# Substitutions in an Antibody Fv Directed at a PilZ Domain

The surface covered by this antibody Fv belongs to a PilZ domain-containing protein from Bacillales. It consists largely of β-strands and adjoining loops, where exposed arginines lie among acidic and nonpolar side chains. All structures and binding effects described here are computed, and none is measured.

Target sequence: MPGRSEGHQREFFRLRLEYALCADMTIVLVKGKTMEIGSTQVLIEDIGAGGLRFLSHLKMPANDQLVLQFATELCGQALKMYGHVVRTIPWETDYYEYAVRFTMEEEQHLEINRLVNRLAIRYRQKRTATEGRFYKGDRLTFLKELAQASLSMRASEA

Starting Fv: VH: EVQLQQSGPELVKPGASVKMSCKASGYDFIDSYMHWVKQKPGQGLEWIGFIEAFRGSPKYNEKFKGKATLTSDKSSSTAYMELSSLTSKDSAVYYCARGGSFDPGLDYWGQGTTLTVSS VL: DVLMTQTPLSLPVSLGDQASISCRSSQSLVFSEGYTYLEWYLQKPGQSPKLLIYKVSNRFSGVPDRFSGSGSGTDFTLKISRVEAEDLGVYYCFQETHLPFTFGGGTKLEIK

Predicted structure:
Amino acid sequence: MPGRSEGHQREFFRLRLEYALCADMTIVLVKGKTMEIGSTQVLIEDIGAGGLRFLSHLKMPANDQLVLQFATELCGQALKMYGHVVRTIPWETDYYEYAVRFTMEEEQHLEINRLVNRLAIRYRQKRTATEGRFYKGDRLTFLKELAQASLSMRASEA
Amino acid sequence: EVQLQQSGPELVKPGASVKMSCKASGYDFIDSYMHWVKQKPGQGLEWIGFIEAFRGSPKYNEKFKGKATLTSDKSSSTAYMELSSLTSKDSAVYYCARGGSFDPGLDYWGQGTTLTVSS
Amino acid sequence: DVLMTQTPLSLPVSLGDQASISCRSSQSLVFSEGYTYLEWYLQKPGQSPKLLIYKVSNRFSGVPDRFSGSGSGTDFTLKISRVEAEDLGVYYCFQETHLPFTFGGGTKLEIK
């Protein structure tokens, strides 16, 4: 019987979201100094048991030494996910798309998969998912307003 | 097996438009980006742009804005590129190539579509 | 646009030789102190390009270990430890750090 490598099992189904899912992202450093970055909002573009892709105004390194936490709500349930950036894809000038591979226990992967599958069933039934933290507006506008608020906050503190 | 099957050769007159296709199989089309690359005879490679298959959202090399239009059809797993206002400078082989959101690089390429713009 | 300069333009070799191809970018290809999105492709005569190396030094699946990539920042090298007939063709570097994505001008590896 051919053995499956760990990489093959991690190419799981990812559901492309009809509307982006807003999440709170926090940088959590587990080896070394903790970065003093508070939570910021990001827009999740797709999500599955093994990872997600998100859009952000923050320029961040892609490496496995920086652990990210994502907190959101999906199908009425609070969801917290951990992973690291494995790929950066330029999206717009000064706005970025990141691919994240999860680094979590198997039970957490299964929980995500159940919720994602439930949402996938809704999509097949043509039932729009707009509740909770789904963002129905223009994605670039959302990120620009978030970035501008950060700059105004920094300027007033100077 | 991942395959990208491109449409056949095109012979067109200057000023015309052409729409070429790239049909994907062996993977989930909406999980990826489709890139387009130009190669003039005996010359190097030039990146035209990509389209995110799921949302149909293209990004263009500024050099090709107004020349190339990238679209996709999720139901047929096919990406399209339309080239407009053709001149002899557009004569080239055009490749589609798959780019993944998680895996780096253009890992699978179509066989190329030869475009000849001749009066 | 990030300019990618390859040298040499033509590299004549004998089979079994070591070959070395250089790629220099006009800007750093490191994204925010993270990965460097520099890739190498081989286009054999009459064929589509094929991915050899990604993120500077990672061999793509099925690529022989005689191919190795190295470099950092703006200077990158592809080495072939023992050239075989199937290695002949044109090599391109490519960057995916900055839009628009750009190829190098190519290096033709050929029998002298």

Numbering is sequential along each chain. Antibody residues carry the prefix VH or VL, and unprefixed residues belong to the target. In the starting model, VH reaches Arg14, Arg16 and Arg53, while VL covers the Lys59–Asn63 loop and much of the Val86–Pro90 stretch. Each mutant is made from, and compared with, the best design so far, called the template.

## 1. VH Phe50

Tyrosine in place of VH Phe50 is predicted to be neutral. The phenylalanine rests against Ile89, whereas the tyrosine hydrogen-bonds to the Pro90 backbone. Nonpolar contact appears to be traded evenly for polar contact, and the template is unchanged.

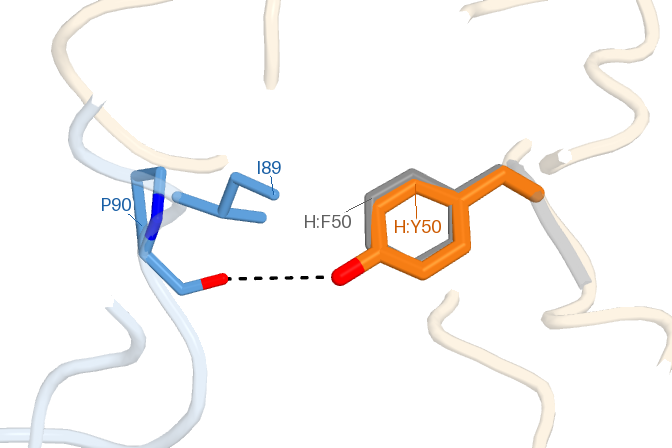
Tyrosine (orange) in place of VH Phe50 (gray), with target residues Ile89 and Pro90 in blue. The close-ups each come from a single predicted structure, whose polar contacts are dashed; only those that persist from model to model count as bonds in the text.

## 2. VL Phe31 and Ser32

With glutamine in place of VL Phe31 and glutamate in place of VL Ser32, the mutant scores about level with the template. Glutamine gives up most of the ring's packing against Lys59, Thr88, Tyr96 and Tyr98. Glutamate loses the serine's contact with Met60 but forms a salt bridge with Lys59, which may compensate. Neither is retained.

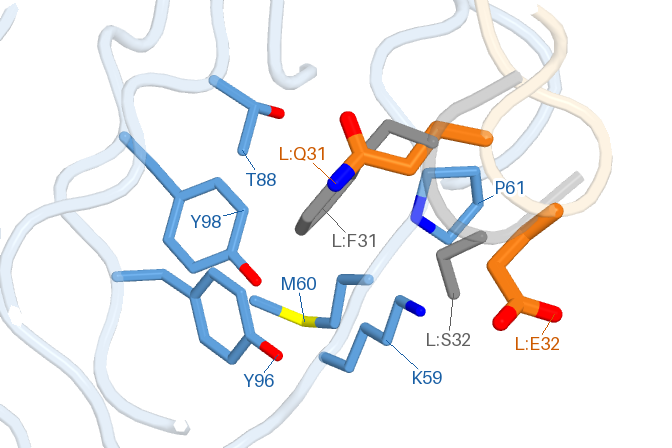
Glutamine and glutamate in place of VL Phe31 and VL Ser32, with Lys59, Met60, Thr88, Tyr96 and Tyr98.

## 3. VL Tyr35

Threonine in place of VL Tyr35 underperforms in silico and is discarded. The tyrosine lies across Ala62, Asn63 and Val86 and shares a backbone hydrogen bond with Ala62. Threonine is probably too short to span both loop and strand, although the mutant cannot be positioned reliably enough to confirm this.

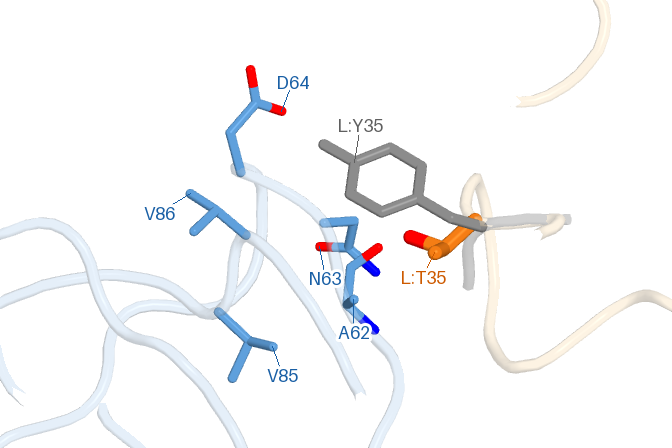
Threonine in place of VL Tyr35, overlaid on the template's pose, with Ala62, Asn63 and Val86.

## 4. VH Ser101

Threonine in place of VH Ser101 is predicted to be strongly beneficial, and this mutant becomes the template. Threonine preserves the hydrogen bond to Arg14 and adds packing against Arg53. Its extra methyl group plausibly fills space beside that arginine without sacrificing the hydroxyl. Nearby changes may contribute: VH Phe102 gains contact with Phe12 and VH Asp103 bonds to the Gln9 backbone, although VH Tyr33 loses its hydrogen bond to Arg53.

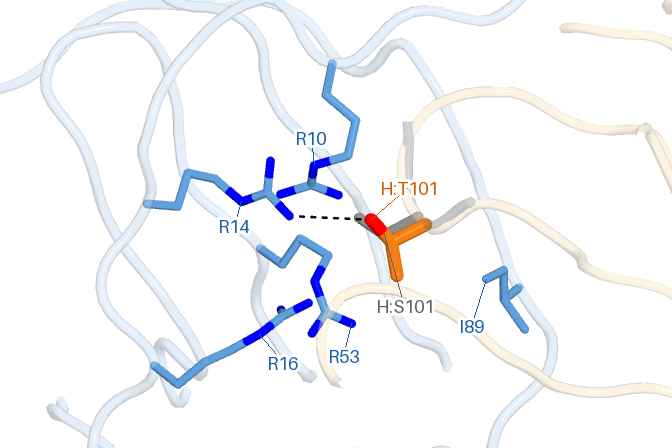
Threonine in place of VH Ser101, with Arg14, Arg16 and Arg53.

## 5. VL Gly34 and Tyr35

Aspartate in place of VL Gly34, together with threonine in place of VL Tyr35, scores far below the template and is not kept. The glycine only grazes Pro61, Ala62 and Asn63, and the mutant's contacts are uncertain. Removing the tyrosine is already unfavorable alone; replacing a flexible glycine may additionally strain CDR-L1.

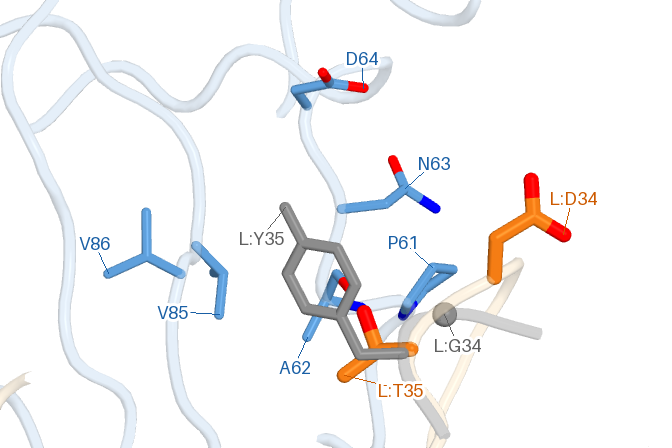
Aspartate and threonine in place of VL Gly34 and VL Tyr35, overlaid on the template's pose, with Pro61, Ala62, Asn63 and Val86.

## 6. VH Asp103 and VL Phe31

Combining tryptophan in place of VH Asp103 with glutamate in place of VL Phe31 is predicted to be deleterious. The aspartate's contacts with His8 and the Gln9 backbone give way to tryptophan packing against Glu6 and Gly7. Glutamate pairs with Lys59 but abandons Thr88, Tyr96 and Tyr98. Either exchange could be responsible, and the template stands.

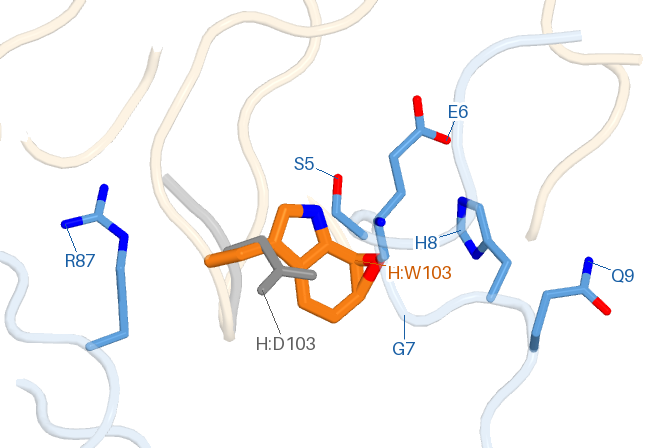
Tryptophan in place of VH Asp103, with Glu6, Gly7, His8 and Gln9.

## 7. VH Ser32 and VL Phe31

The mutant with glycine in place of VH Ser32 and lysine in place of VL Phe31 underperforms in silico and is dropped. Glycine, like serine, only brushes Arg16. Lysine forfeits the aromatic packing and brings a like charge near Lys59. The Fv also shifts, gaining bonds to Arg10 and Glu11 while losing that between VH Thr101 and Arg14, so the cause need not be local.

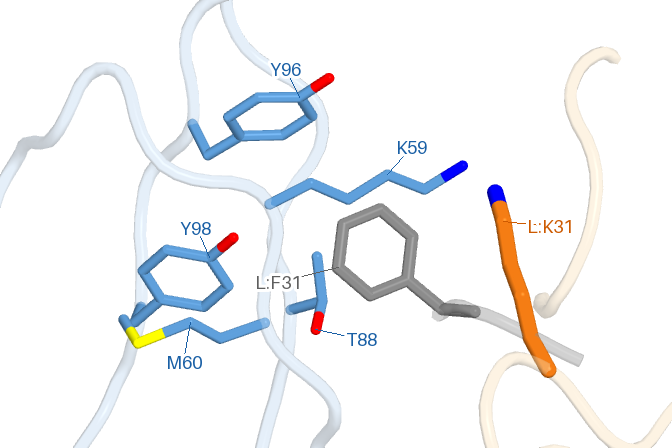
Lysine in place of VL Phe31, with Lys59, Thr88, Tyr96 and Tyr98.

## 8. VH Asp103 and VL Phe60

Tyrosine in place of VH Asp103, paired with aspartate in place of VL Phe60, outperforms the template in silico, and both are carried forward. The VH side chain leaves His8 and Gln9 to lie against Arg10 and hydrogen-bond to Arg101, roles suited to a ring bearing a hydroxyl. The VL aspartate loses the phenylalanine's contact with His8 and finds no stable partner here. These contacts suggest a role for the tyrosine, but neither substitution is tested alone.

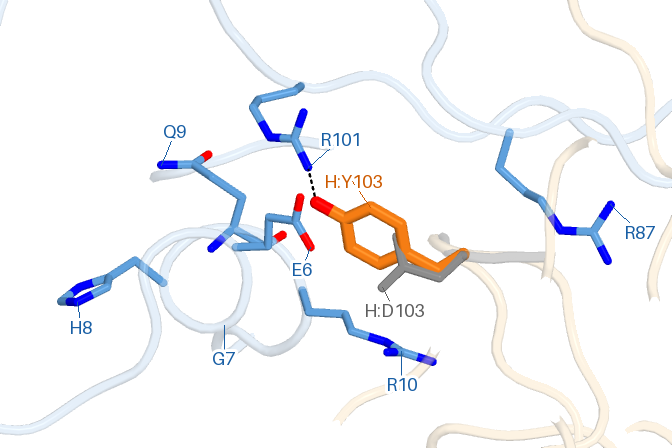
Tyrosine in place of VH Asp103, with His8, Gln9, Arg10 and Arg101.

## 9. VH Ile30 and VL Ser61

With threonine in place of both VH Ile30 and VL Ser61, the mutant scores above the template and replaces it. The isoleucine bonds to Arg16 through its backbone, and its replacement also hydrogen-bonds to that arginine. The VL position, previously without a steady partner, just reaches Arg4. New salt bridges join VH Asp28 to Arg16 and VH Asp31 to Arg14. These may explain the pair's advantage, even though VH Asp31 also approaches the like-charged Asp46.

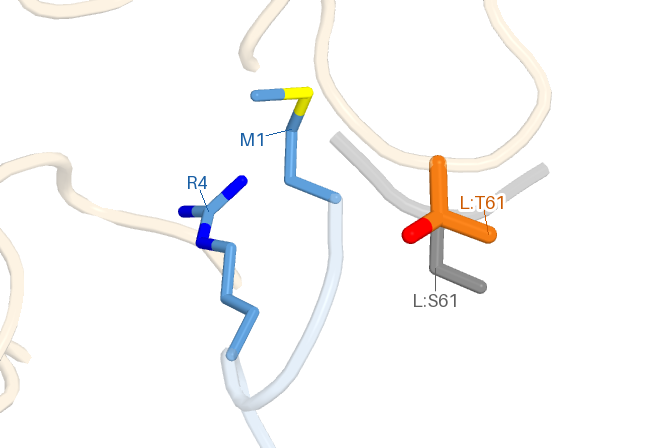
Threonine in place of VL Ser61, with Met1 and Arg4.

## 10. VH Pro104 and VL Ser32

Tyrosine in place of VH Pro104 with tryptophan in place of VL Ser32 is predicted to be strongly deleterious, and the template is retained. The proline sits against Arg87, and the serine against Lys59 and Met60. No dependable model of the mutant complex emerges, so crowding by the larger rings remains conjecture.

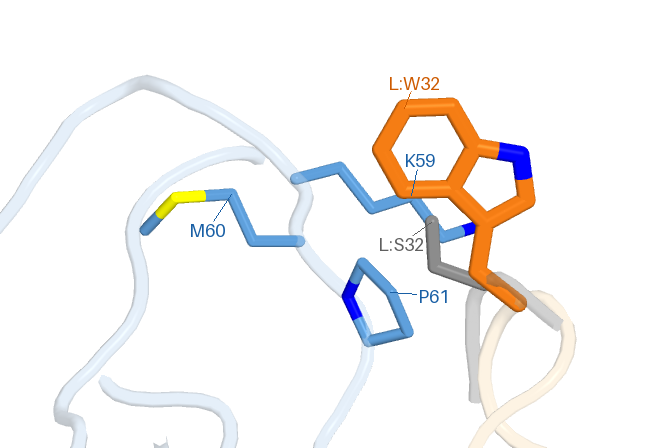
Tryptophan in place of VL Ser32, with Lys59, Met60 and Pro61.

## 11. VH Pro104 and VL Gly34

Leucine in place of VH Pro104 plus valine in place of VL Gly34 scores far below the template and is set aside. Leucine keeps the Arg87 contact and adds a backbone hydrogen bond to Arg4. Valine meets Ala62 and Asn63 more closely than glycine does, while VL Tyr35 loses contact with Asn63. The contacts do not readily explain so large a decline; proline and glycine may instead matter for loop shape.

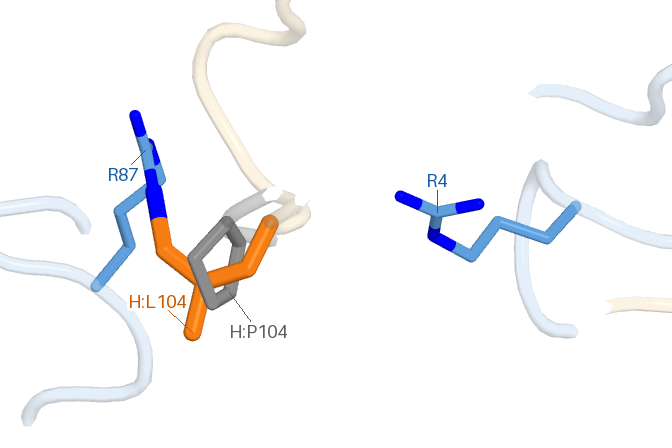
Leucine in place of VH Pro104, with Arg4 and Arg87.

## 12. VH Glu52

The effect of tryptophan in place of VH Glu52 is predicted to be neutral. Glutamate forms a salt bridge with Arg53 but lies near the acidic Glu45 and Glu97, whereas tryptophan rests against Arg16, Glu45 and Arg53. Added packing and relieved repulsion may balance the lost bridge. The template keeps glutamate.

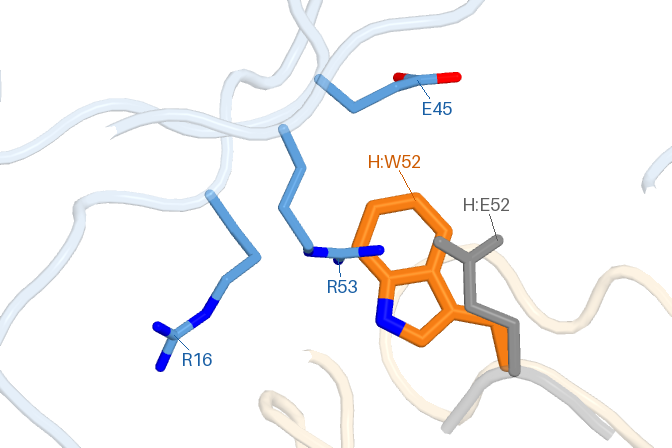
Tryptophan in place of VH Glu52, with Arg16, Glu45 and Arg53.

## 13. VH Phe102 and Gly105

Glycine in place of VH Phe102, combined with phenylalanine in place of VH Gly105, greatly underperforms in silico and is rejected. The original ring nestles among Val86, Ala99, Val100, Arg14 and Arg53, while VH Gly105 makes no lasting contact. Vacating this site is a likely cause, but the mutant's placement is uncertain and the added ring may also interfere.

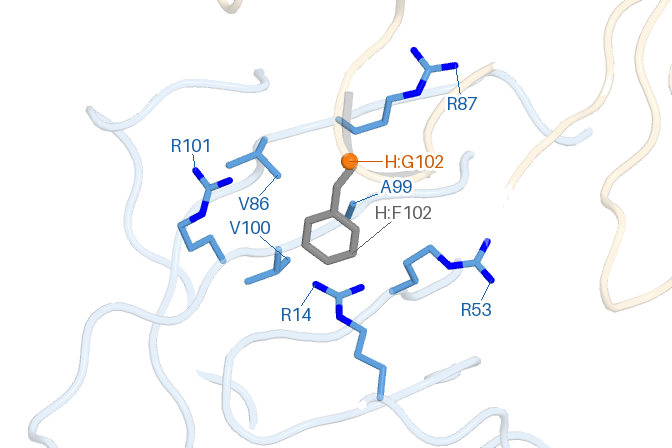
Glycine in place of VH Phe102, with Arg14, Arg53, Val86, Ala99 and Val100.

## 14. VL Asn58

Valine in place of VL Asn58 scores about the same as the template and is not adopted. Neither side chain engages the target consistently, which probably accounts for the tolerance.

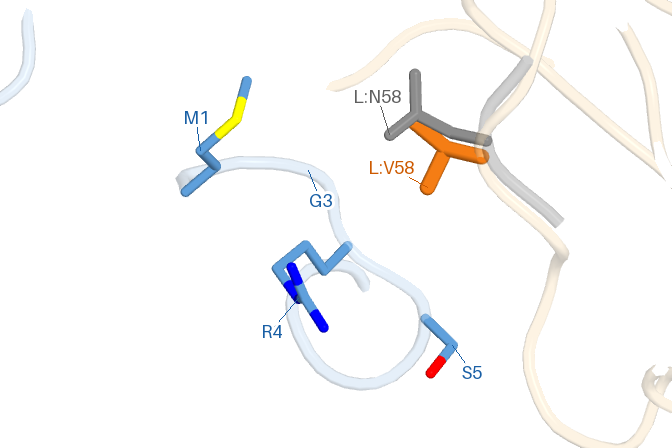
Valine in place of VL Asn58, with Met1, Gly3, Arg4 and Ser5.

## The final design and the target's preferences

The best design is mutant 9, which scores far above the starting Fv in silico and has a confidently modelled interface. It carries VH Thr30, VH Thr101, VH Tyr103, VL Asp60 and VL Thr61. In its model, VH Tyr103 bonds through its backbone to Arg87 and VL Asp60 pairs with Arg4, so the contacts seen in mutant 8 are not fixed.

Final Fv: VH: EVQLQQSGPELVKPGASVKMSCKASGYDFTDSYMHWVKQKPGQGLEWIGFIEAFRGSPKYNEKFKGKATLTSDKSSSTAYMELSSLTSKDSAVYYCARGGTFYPGLDYWGQGTTLTVSS VL: DVLMTQTPLSLPVSLGDQASISCRSSQSLVFSEGYTYLEWYLQKPGQSPKLLIYKVSNRDTGVPDRFSGSGSGTDFTLKISRVEAEDLGVYYCFQETHLPFTFGGGTKLEIK

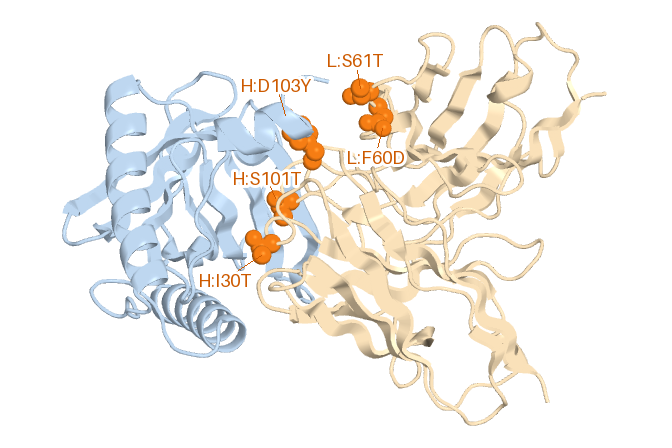
The final complex, with the target pale blue, the Fv pale orange and substituted side chains as orange spheres.

The predictions favor a binder that meets the target's arginines with hydroxyl and acidic groups. Threonine at VH 101, bonding to Arg14 and packing against Arg53, is the only gain traced to a single substitution. The other retained residues are supported only as pairs. In the final model, VH Asp28 and VH Thr30 engage Arg16, VH Asp31 engages Arg14, and VL Glu96 engages Arg87.

They also favor keeping the aromatic rings of VH Phe102 and VL Tyr35, which both reach Val86. The case for VL Phe31 is weaker, since glutamine is tolerated there alongside a neighboring glutamate. VH 50, VH 52 and VL 58 accept the alternatives tried without benefit. The predictions argue against shrinking VH Phe102 or VL Tyr35 and, on the evidence of paired substitutions only, against charge at VL 31, a bulky ring at VL 32, and replacement of VH Pro104 or VL Gly34.